Scientist: The target is a DnaA-like protein from Flavobacteriaceae.

Target sequence: MKKTAHDYHDLQQSIDSLIGKFGLQKTIEVIDSLTSNTELTTQDKEKVKLLLVFIISQSIEVFDLKEENFYTSSVQEYREARMSCYYLLKKYTDSSYAKIGESFNQSKRAILYNYHKCDEILSIPQFYKPFVEKFKILENNIINFIAKLN

Starting binder: GLKVIYQFVEQLQKVDLPPDLKRRIRAFVKAYRDAKRRGAPPEEFARLEREGKELMAEGIEAIAASN

Folding the sequences together gives this model.
Amino acid sequence: MKKTAHDYHDLQQSIDSLIGKFGLQKTIEVIDSLTSNTELTTQDKEKVKLLLVFIISQSIEVFDLKEENFYTSSVQEYREARMSCYYLLKKYTDSSYAKIGESFNQSKRAILYNYHKCDEILSIPQFYKPFVEKFKILENNIINFIAKLN
Amino acid sequence: GLKVIYQFVEQLQKVDLPPDLKRRIRAFVKAYRDAKRRGAPPEEFARLEREGKELMAEGIEAIAASN
Repeated sequence: MKKTAHDYHDLQQSIDSLIGKFGLQKTIEVIDSLTSNTELTTQDKEKVKLLLVFIISQSIEVFDLKEENFYTSSVQEYREARMSCYYLLKKYTDSSYAKIGESFNQSKRAILYNYHKCDEILSIPQFYKPFVEKFKILENNIINFIAKLN
Repeated sequence: GLKVIYQFVEQLQKVDLPPDLKRRIRAFVKAYRDAKRRGAPPEEFARLEREGKELMAEGIEAIAASN
């Protein structure tokens, strides 16, 4: 495993910073994880489609929703579930806001708004405890699912 | 619900999976479409939902095992 000579000093400084922050063992684990995850695993068209449907399925289950109303209900729990889906898709895939919007019949602007709103809510979790509890369960399910796909 | 489970299992058809599992997935997809077209009774949709959940779990594990 080698890097080009022109980036060596910057790379070494970055590795030293990681070691200083997380310790040698954790840094090795992180680097090994990155090298085992090729850019193609998250860009596999079929796996991304599976992830999309999985996220929707899990959000309906975790938020205890009726699936027939998932895309259209204006009730708070439904809006929160959809917002969570947009946020997690953006976080765990390379999908653009516009691409995510296509999957939910929503504009790029609507996805962007909901992404930033979710990010804001997560920054002050003490004010949104019921939502944050569900979001954490959902995110953990997504992480575990991705691990099985990779 | 059954609709989103069906969508997941339908997407599994496009993934490289063991032949026996692919056969069961195709049979499930056909059974769901036939039941939907006929307006099958709720009991049949409940059975399909249980089967779909099983296929979903088996598909995920099969993908994990091949990695």

All structures and binding outcomes here are computed, with nothing measured.

What happens with phenylalanine in place of the binder's Leu2?

Colleague: It is predicted to bind worse. Leu2, in helix 1, makes a backbone hydrogen bond to the target's Glu67, while the variant has no reliable placement. A backbone bond needs no particular side chain, so that contact doesn't explain the loss.

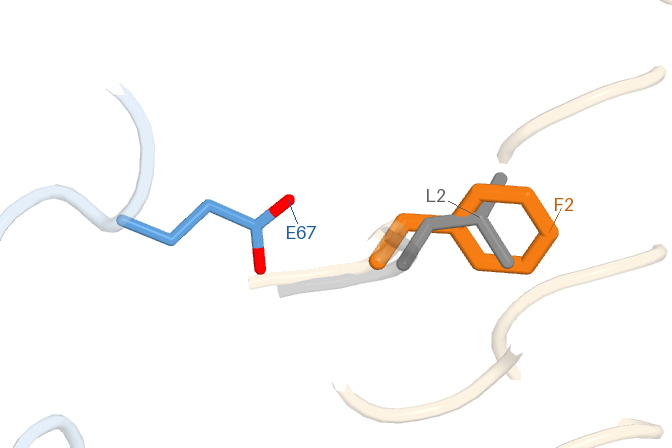
Phenylalanine (orange) in place of binder Leu2 (gray), with target Glu67 in blue. Here and below, any dashes link polar atoms that lie close in one sampled model; the text goes by what most predictions agree on, which may be fewer bonds.

Scientist: And leucine in place of Gln11?

Colleague: Predicted affinity is far lower. From helix 1, Gln11 hydrogen-bonds to the target's Glu46 and rests against its Lys49 and Leu50. Leucine's side chain cannot form that bond, which may be why no convincing complex emerges.

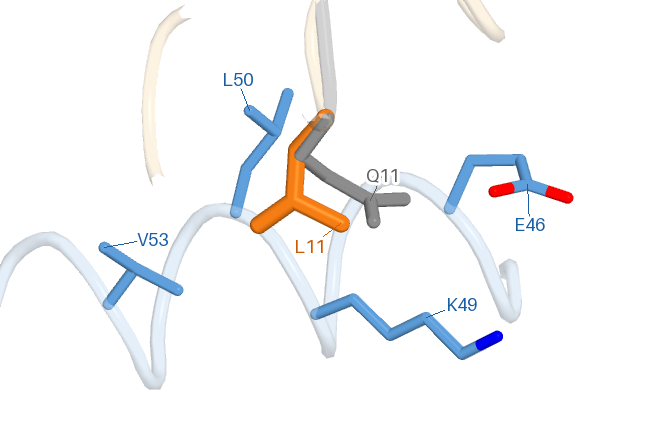
Leucine in place of Gln11, overlaid on the earlier pose near target Glu46, Lys49 and Leu50.

Scientist: What about arginine in place of Phe8?

Colleague: That is a large predicted loss. This helix 1 ring nestles among the target's Leu50, Val53, Phe54 and Phe145. Arginine leaves the docking uncertain, probably because burying a charge in such an oily patch is costly.

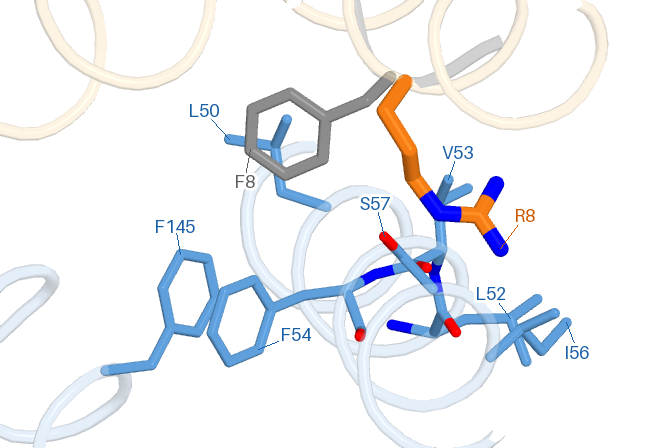
Arginine in place of Phe8, overlaid on the earlier pose among target Leu50, Val53, Phe54 and Phe145.

Scientist: How about isoleucine in place of Leu2, with arginine in place of Lys53?

Colleague: This variant is predicted to bind better and becomes the working design. Ile2 keeps the backbone bond to the target's Glu67. In binder helix 3, Lys53 has no lasting partner, whereas Arg53 forms a salt bridge with the target's Glu61. The binder's Val4 also gains contact with target Ile56. Arginine's broad, far-reaching charged group plausibly helps, but neither swap can be credited alone.

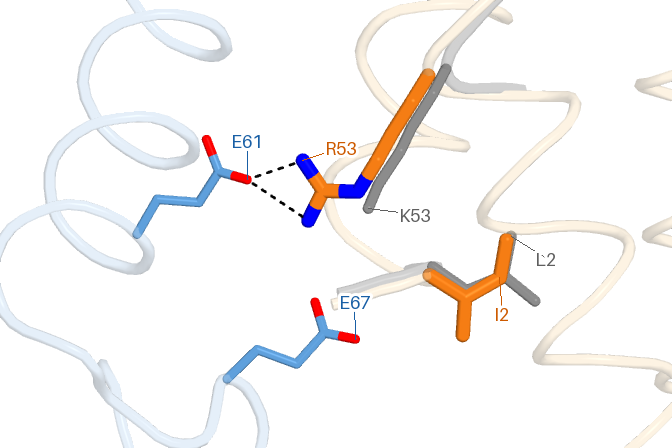
Isoleucine in place of Leu2 and arginine in place of Lys53, with target Glu61 and Glu67.

Scientist: On that background, what about serine in place of Gly1 and isoleucine in place of Val4?

Colleague: Predicted binding is much weaker, with no dependable pose. Gly1, at the binder's tip, only grazes the target's Glu67. Val4, in helix 1, bonds to that residue through the backbone and fits against target Ile56 and Ser57. Isoleucine may crowd this spot, though serine could contribute.

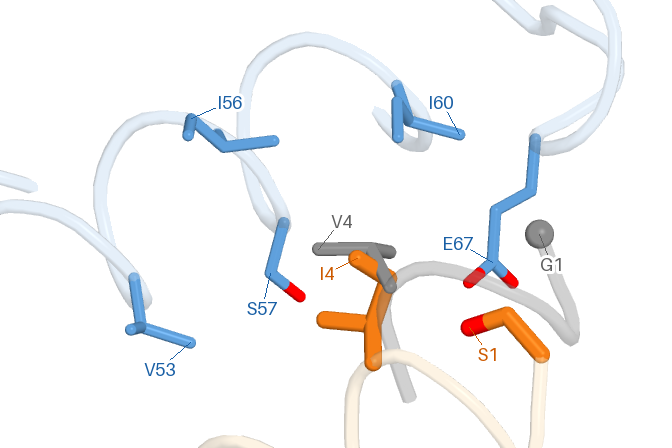
Serine in place of Gly1 and isoleucine in place of Val4, with target Ile56, Ser57 and Glu67.

Scientist: What does valine in place of the binder's Ile60 do?

Colleague: It makes a poorer predicted binder. Both side chains reach from helix 3 to the target's Phe145 and Lys148. Valine is a carbon smaller, so it presumably fills the same space less completely.

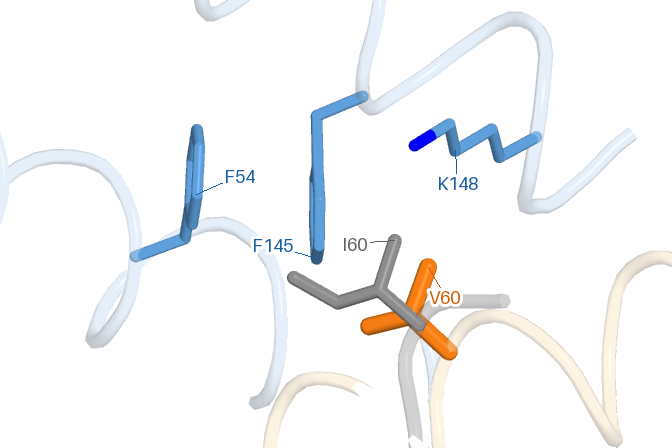
Valine in place of binder Ile60, with target Phe54, Phe145 and Lys148.

Scientist: And valine in place of Leu12, with tyrosine in place of Ile60?

Colleague: The pair is predicted to bind far worse. Leu12, in helix 1, leans on the target's Leu50, and Ile60 on its Phe145 and Lys148. The variant cannot be placed with confidence. Valine might fall short, tyrosine might be too bulky, or both.

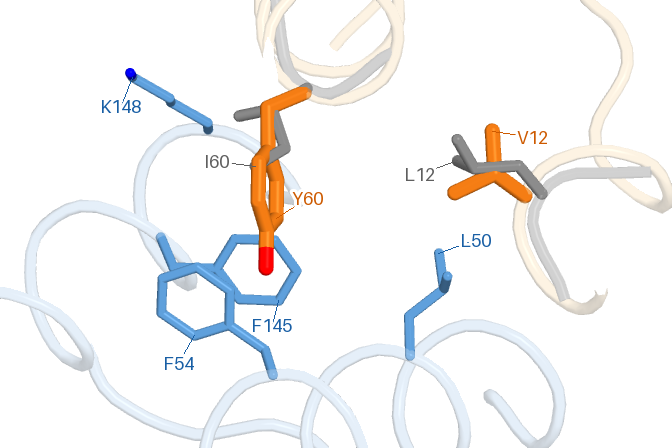
Valine in place of Leu12 and tyrosine in place of Ile60, overlaid on the earlier pose near target Leu50, Phe145 and Lys148.

Scientist: Suppose tyrosine in place of Ile60 comes with threonine in place of Val4?

Colleague: Predicted affinity is again much lower, and the arrangement is unresolved. Threonine resembles valine in shape but puts a hydroxyl where Val4 meets the target's Ile56 and Ser57. Tyrosine is a suspect in both variants, though neither isolates it.

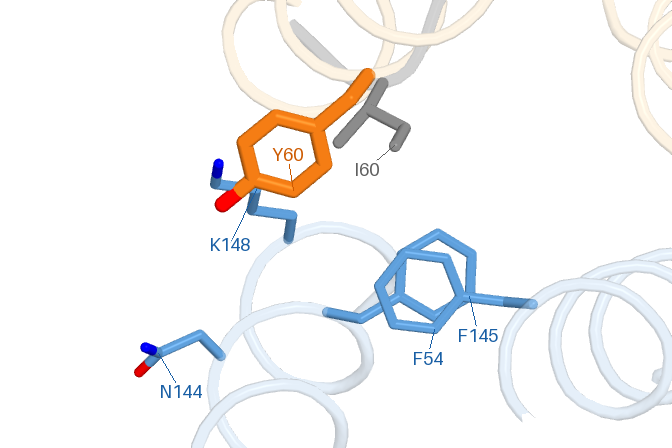
Tyrosine in place of binder Ile60, overlaid on the earlier pose near target Phe54, Phe145 and Lys148.

Scientist: How does asparagine in place of Met56 fare?

Colleague: It brings a steep predicted loss. In the working design, Met56 extends from helix 3 onto the target's Phe54. Short, polar asparagine probably covers that ring poorly, and no clear binding mode remains.

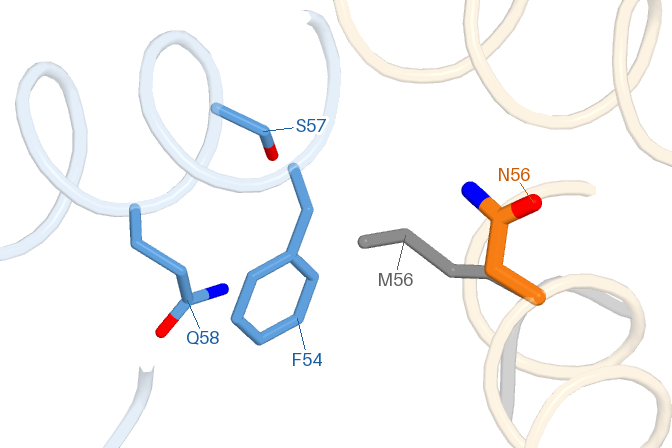
Asparagine in place of Met56, overlaid on the earlier pose near target Phe54, Ser57 and Gln58.

Scientist: What about valine in place of Phe8 and methionine in place of Gln11?

Colleague: That is a far poorer predicted binder, with no trustworthy placement. Valine offers the target's hydrophobic patch around Val53 and Phe54 less surface than the ring does, and methionine cannot replace glutamine's hydrogen bond to target Glu46. Either could be responsible.

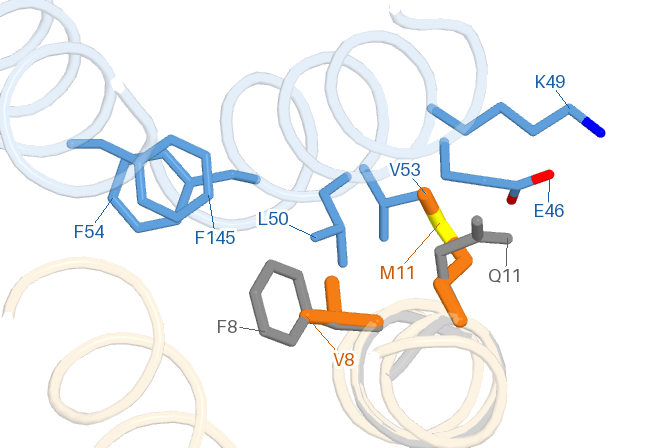
Valine in place of Phe8 and methionine in place of Gln11, overlaid on the earlier pose near target Glu46, Leu50, Val53 and Phe54.

Scientist: And aspartate in place of Phe8, with glycine in place of Arg53?

Colleague: Predicted binding is far weaker, and the new contacts are uncertain. Aspartate brings a charge to the ring's nonpolar site. Glycine gives up the salt bridge to the target's Glu61 and may loosen helix 3. Their effects can't be separated.

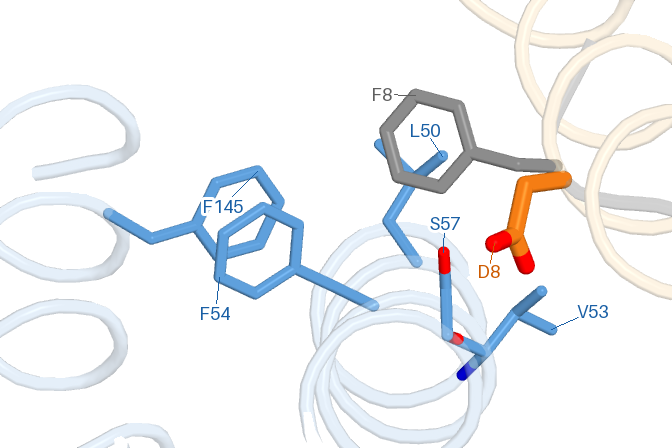
Aspartate in place of Phe8, overlaid on the earlier pose among target Leu50, Val53, Phe54 and Phe145.

Scientist: What about glutamine in place of Ile5 and arginine in place of Lys14?

Colleague: The variant is predicted to bind much worse and lacks a credible docking. In helix 1, Ile5 hardly reaches the target's Ser57, while Lys14 lies against its Glu46, close to the like charge of its Lys49. Arginine keeps that charge, so these contacts don't readily explain the loss.

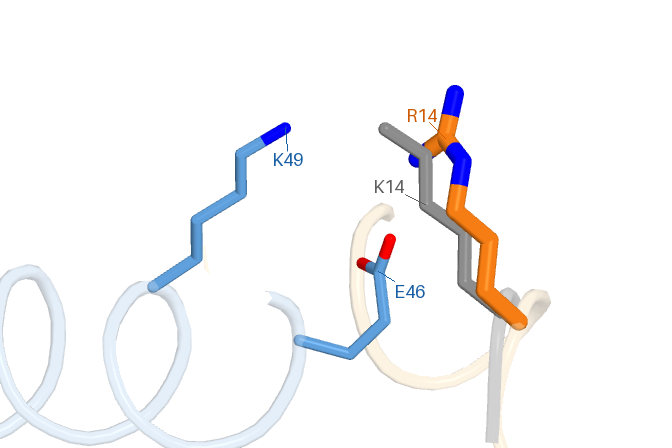
Arginine in place of Lys14, overlaid on the earlier pose near target Glu46 and Lys49.

Scientist: What comes of histidine in place of Gly1, with valine in place of Phe8?

Colleague: A large predicted loss, with no settled pose. Since Gly1 merely brushes the target's Glu67, while Phe8 sits within its hydrophobic patch, losing the ring seems the likelier cause. Histidine can't be ruled out.

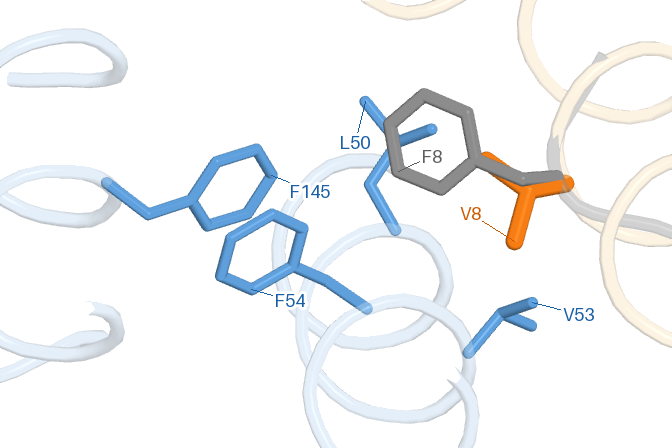
Valine in place of Phe8, overlaid on the earlier pose among target Leu50, Val53, Phe54 and Phe145.

Scientist: How about tyrosine in place of Met56?

Colleague: Predicted binding is much weaker. Methionine's contact with the target's Phe54 gives way to an ill-defined complex. Taken with asparagine, this suggests the site prefers a flexible, nonpolar chain to either a small amide or a rigid ring.

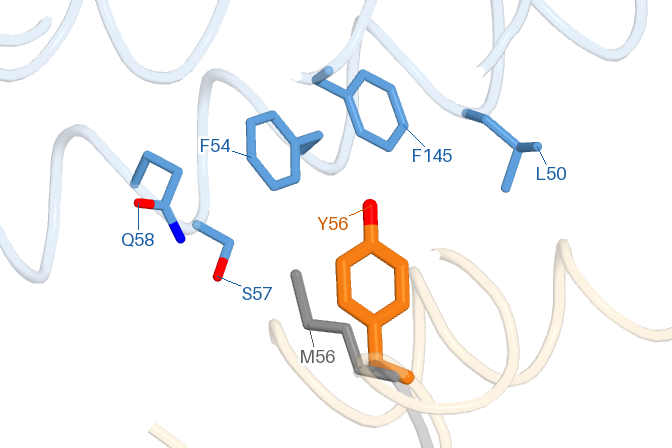
Tyrosine in place of Met56, overlaid on the earlier pose near target Phe54, Ser57 and Gln58.

Scientist: And phenylalanine in place of Val15?

Colleague: That is a large predicted gain, and the swap joins the working design. From the loop after helix 1, Val15 only skims the target's Leu50. Phe15 lies against target Glu46, Lys47 and Leu50, probably covering the leucine and the carbon stems of the charged residues. The binder's Gln11 also gains a hydrogen bond to the backbone of target Glu46, and its Lys14 is no longer close to the like charge of target Lys49.

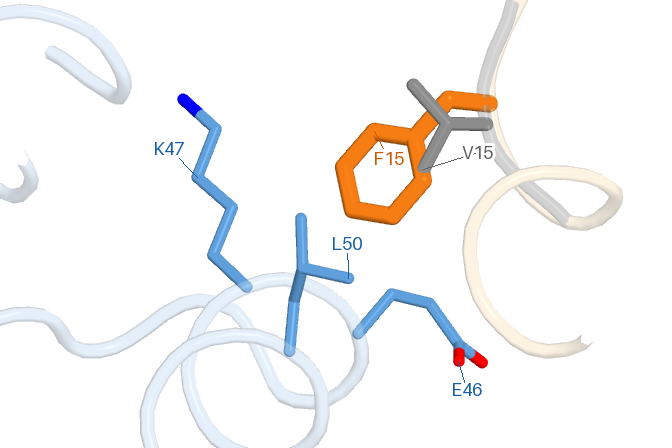
Phenylalanine in place of Val15, with target Glu46, Lys47 and Leu50.

Scientist: From there, what about histidine in place of Arg53 and tyrosine in place of Ala64?

Colleague: It is a much poorer predicted binder. His53 loses the salt bridge to the target's Glu61 and finds no stable substitute. Tyr64, in helix 3, touches target Lys148 as alanine does. The missing bridge is a plausible cause, but tyrosine's bulk may matter too.

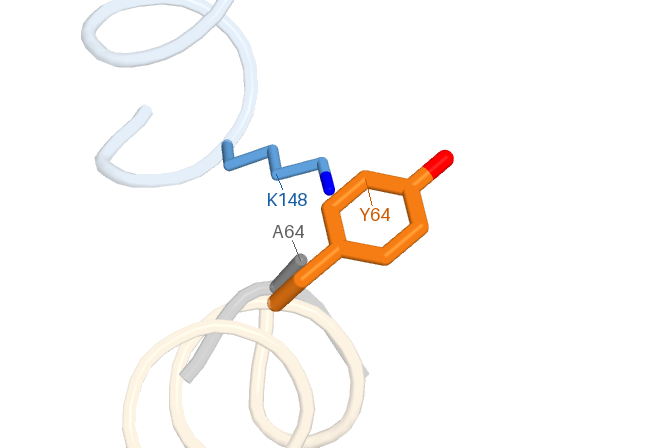
Tyrosine in place of Ala64, with target Lys148.

Scientist: And lysine in place of Arg53, with tyrosine in place of Asn67?

Colleague: Predicted affinity is far lower, with the binder's position in doubt. Asn67, at the binder's tail, hydrogen-bonds to the backbone of the target's Lys148, Leu149 and Asn150. Tyrosine is unlikely to reproduce that network, and lysine may not hold the bridge to target Glu61. Both could contribute.

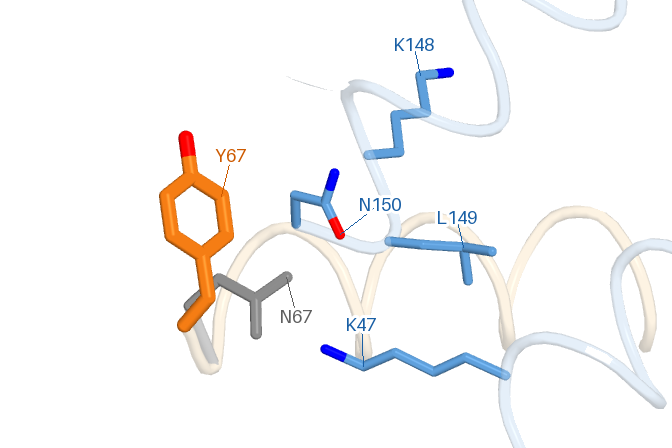
Tyrosine in place of Asn67, overlaid on the earlier pose near target Lys148, Leu149 and Asn150.

Scientist: Which variant ranks highest overall?

Colleague: The one with isoleucine in place of Leu2, phenylalanine in place of Val15 and arginine in place of Lys53. It is predicted to bind far better than the start, with a confidently modelled interface.

Its sequence: GIKVIYQFVEQLQKFDLPPDLKRRIRAFVKAYRDAKRRGAPPEEFARLEREGRELMAEGIEAIAASN

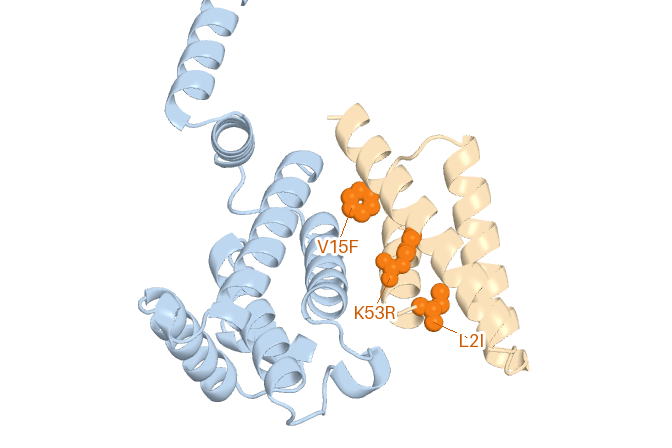
The whole final complex, with the target pale blue, the binder pale orange and side chains that differ from the start as orange spheres.

Scientist: So what does this target want from a binder?

Colleague: The predictions favor well-fitted nonpolar cover over the target's Leu50, Val53, Phe54 and Phe145. On the binder, that means rings at Phe8 and Phe15, flexible Met56, and aliphatic Leu12 and Ile60, with compact Val4 alongside.

Around that core, they favor polar anchors: Gln11 bonding to target Glu46, Arg53 pairing with target Glu61, the binder's own Glu61 pairing with target Lys148, and Asn67 holding the target's terminal backbone. Binder residues 2 to 4 add backbone bonds to target Glu67.

They disfavor charge at binder position 8, a short amide or bulky ring at 56, shrinking Ile60, and removing Gln11's amide. A small side chain at 8, tyrosine at 60 or 67 and replacing Arg53 also look unfavorable, though that evidence comes only from paired swaps.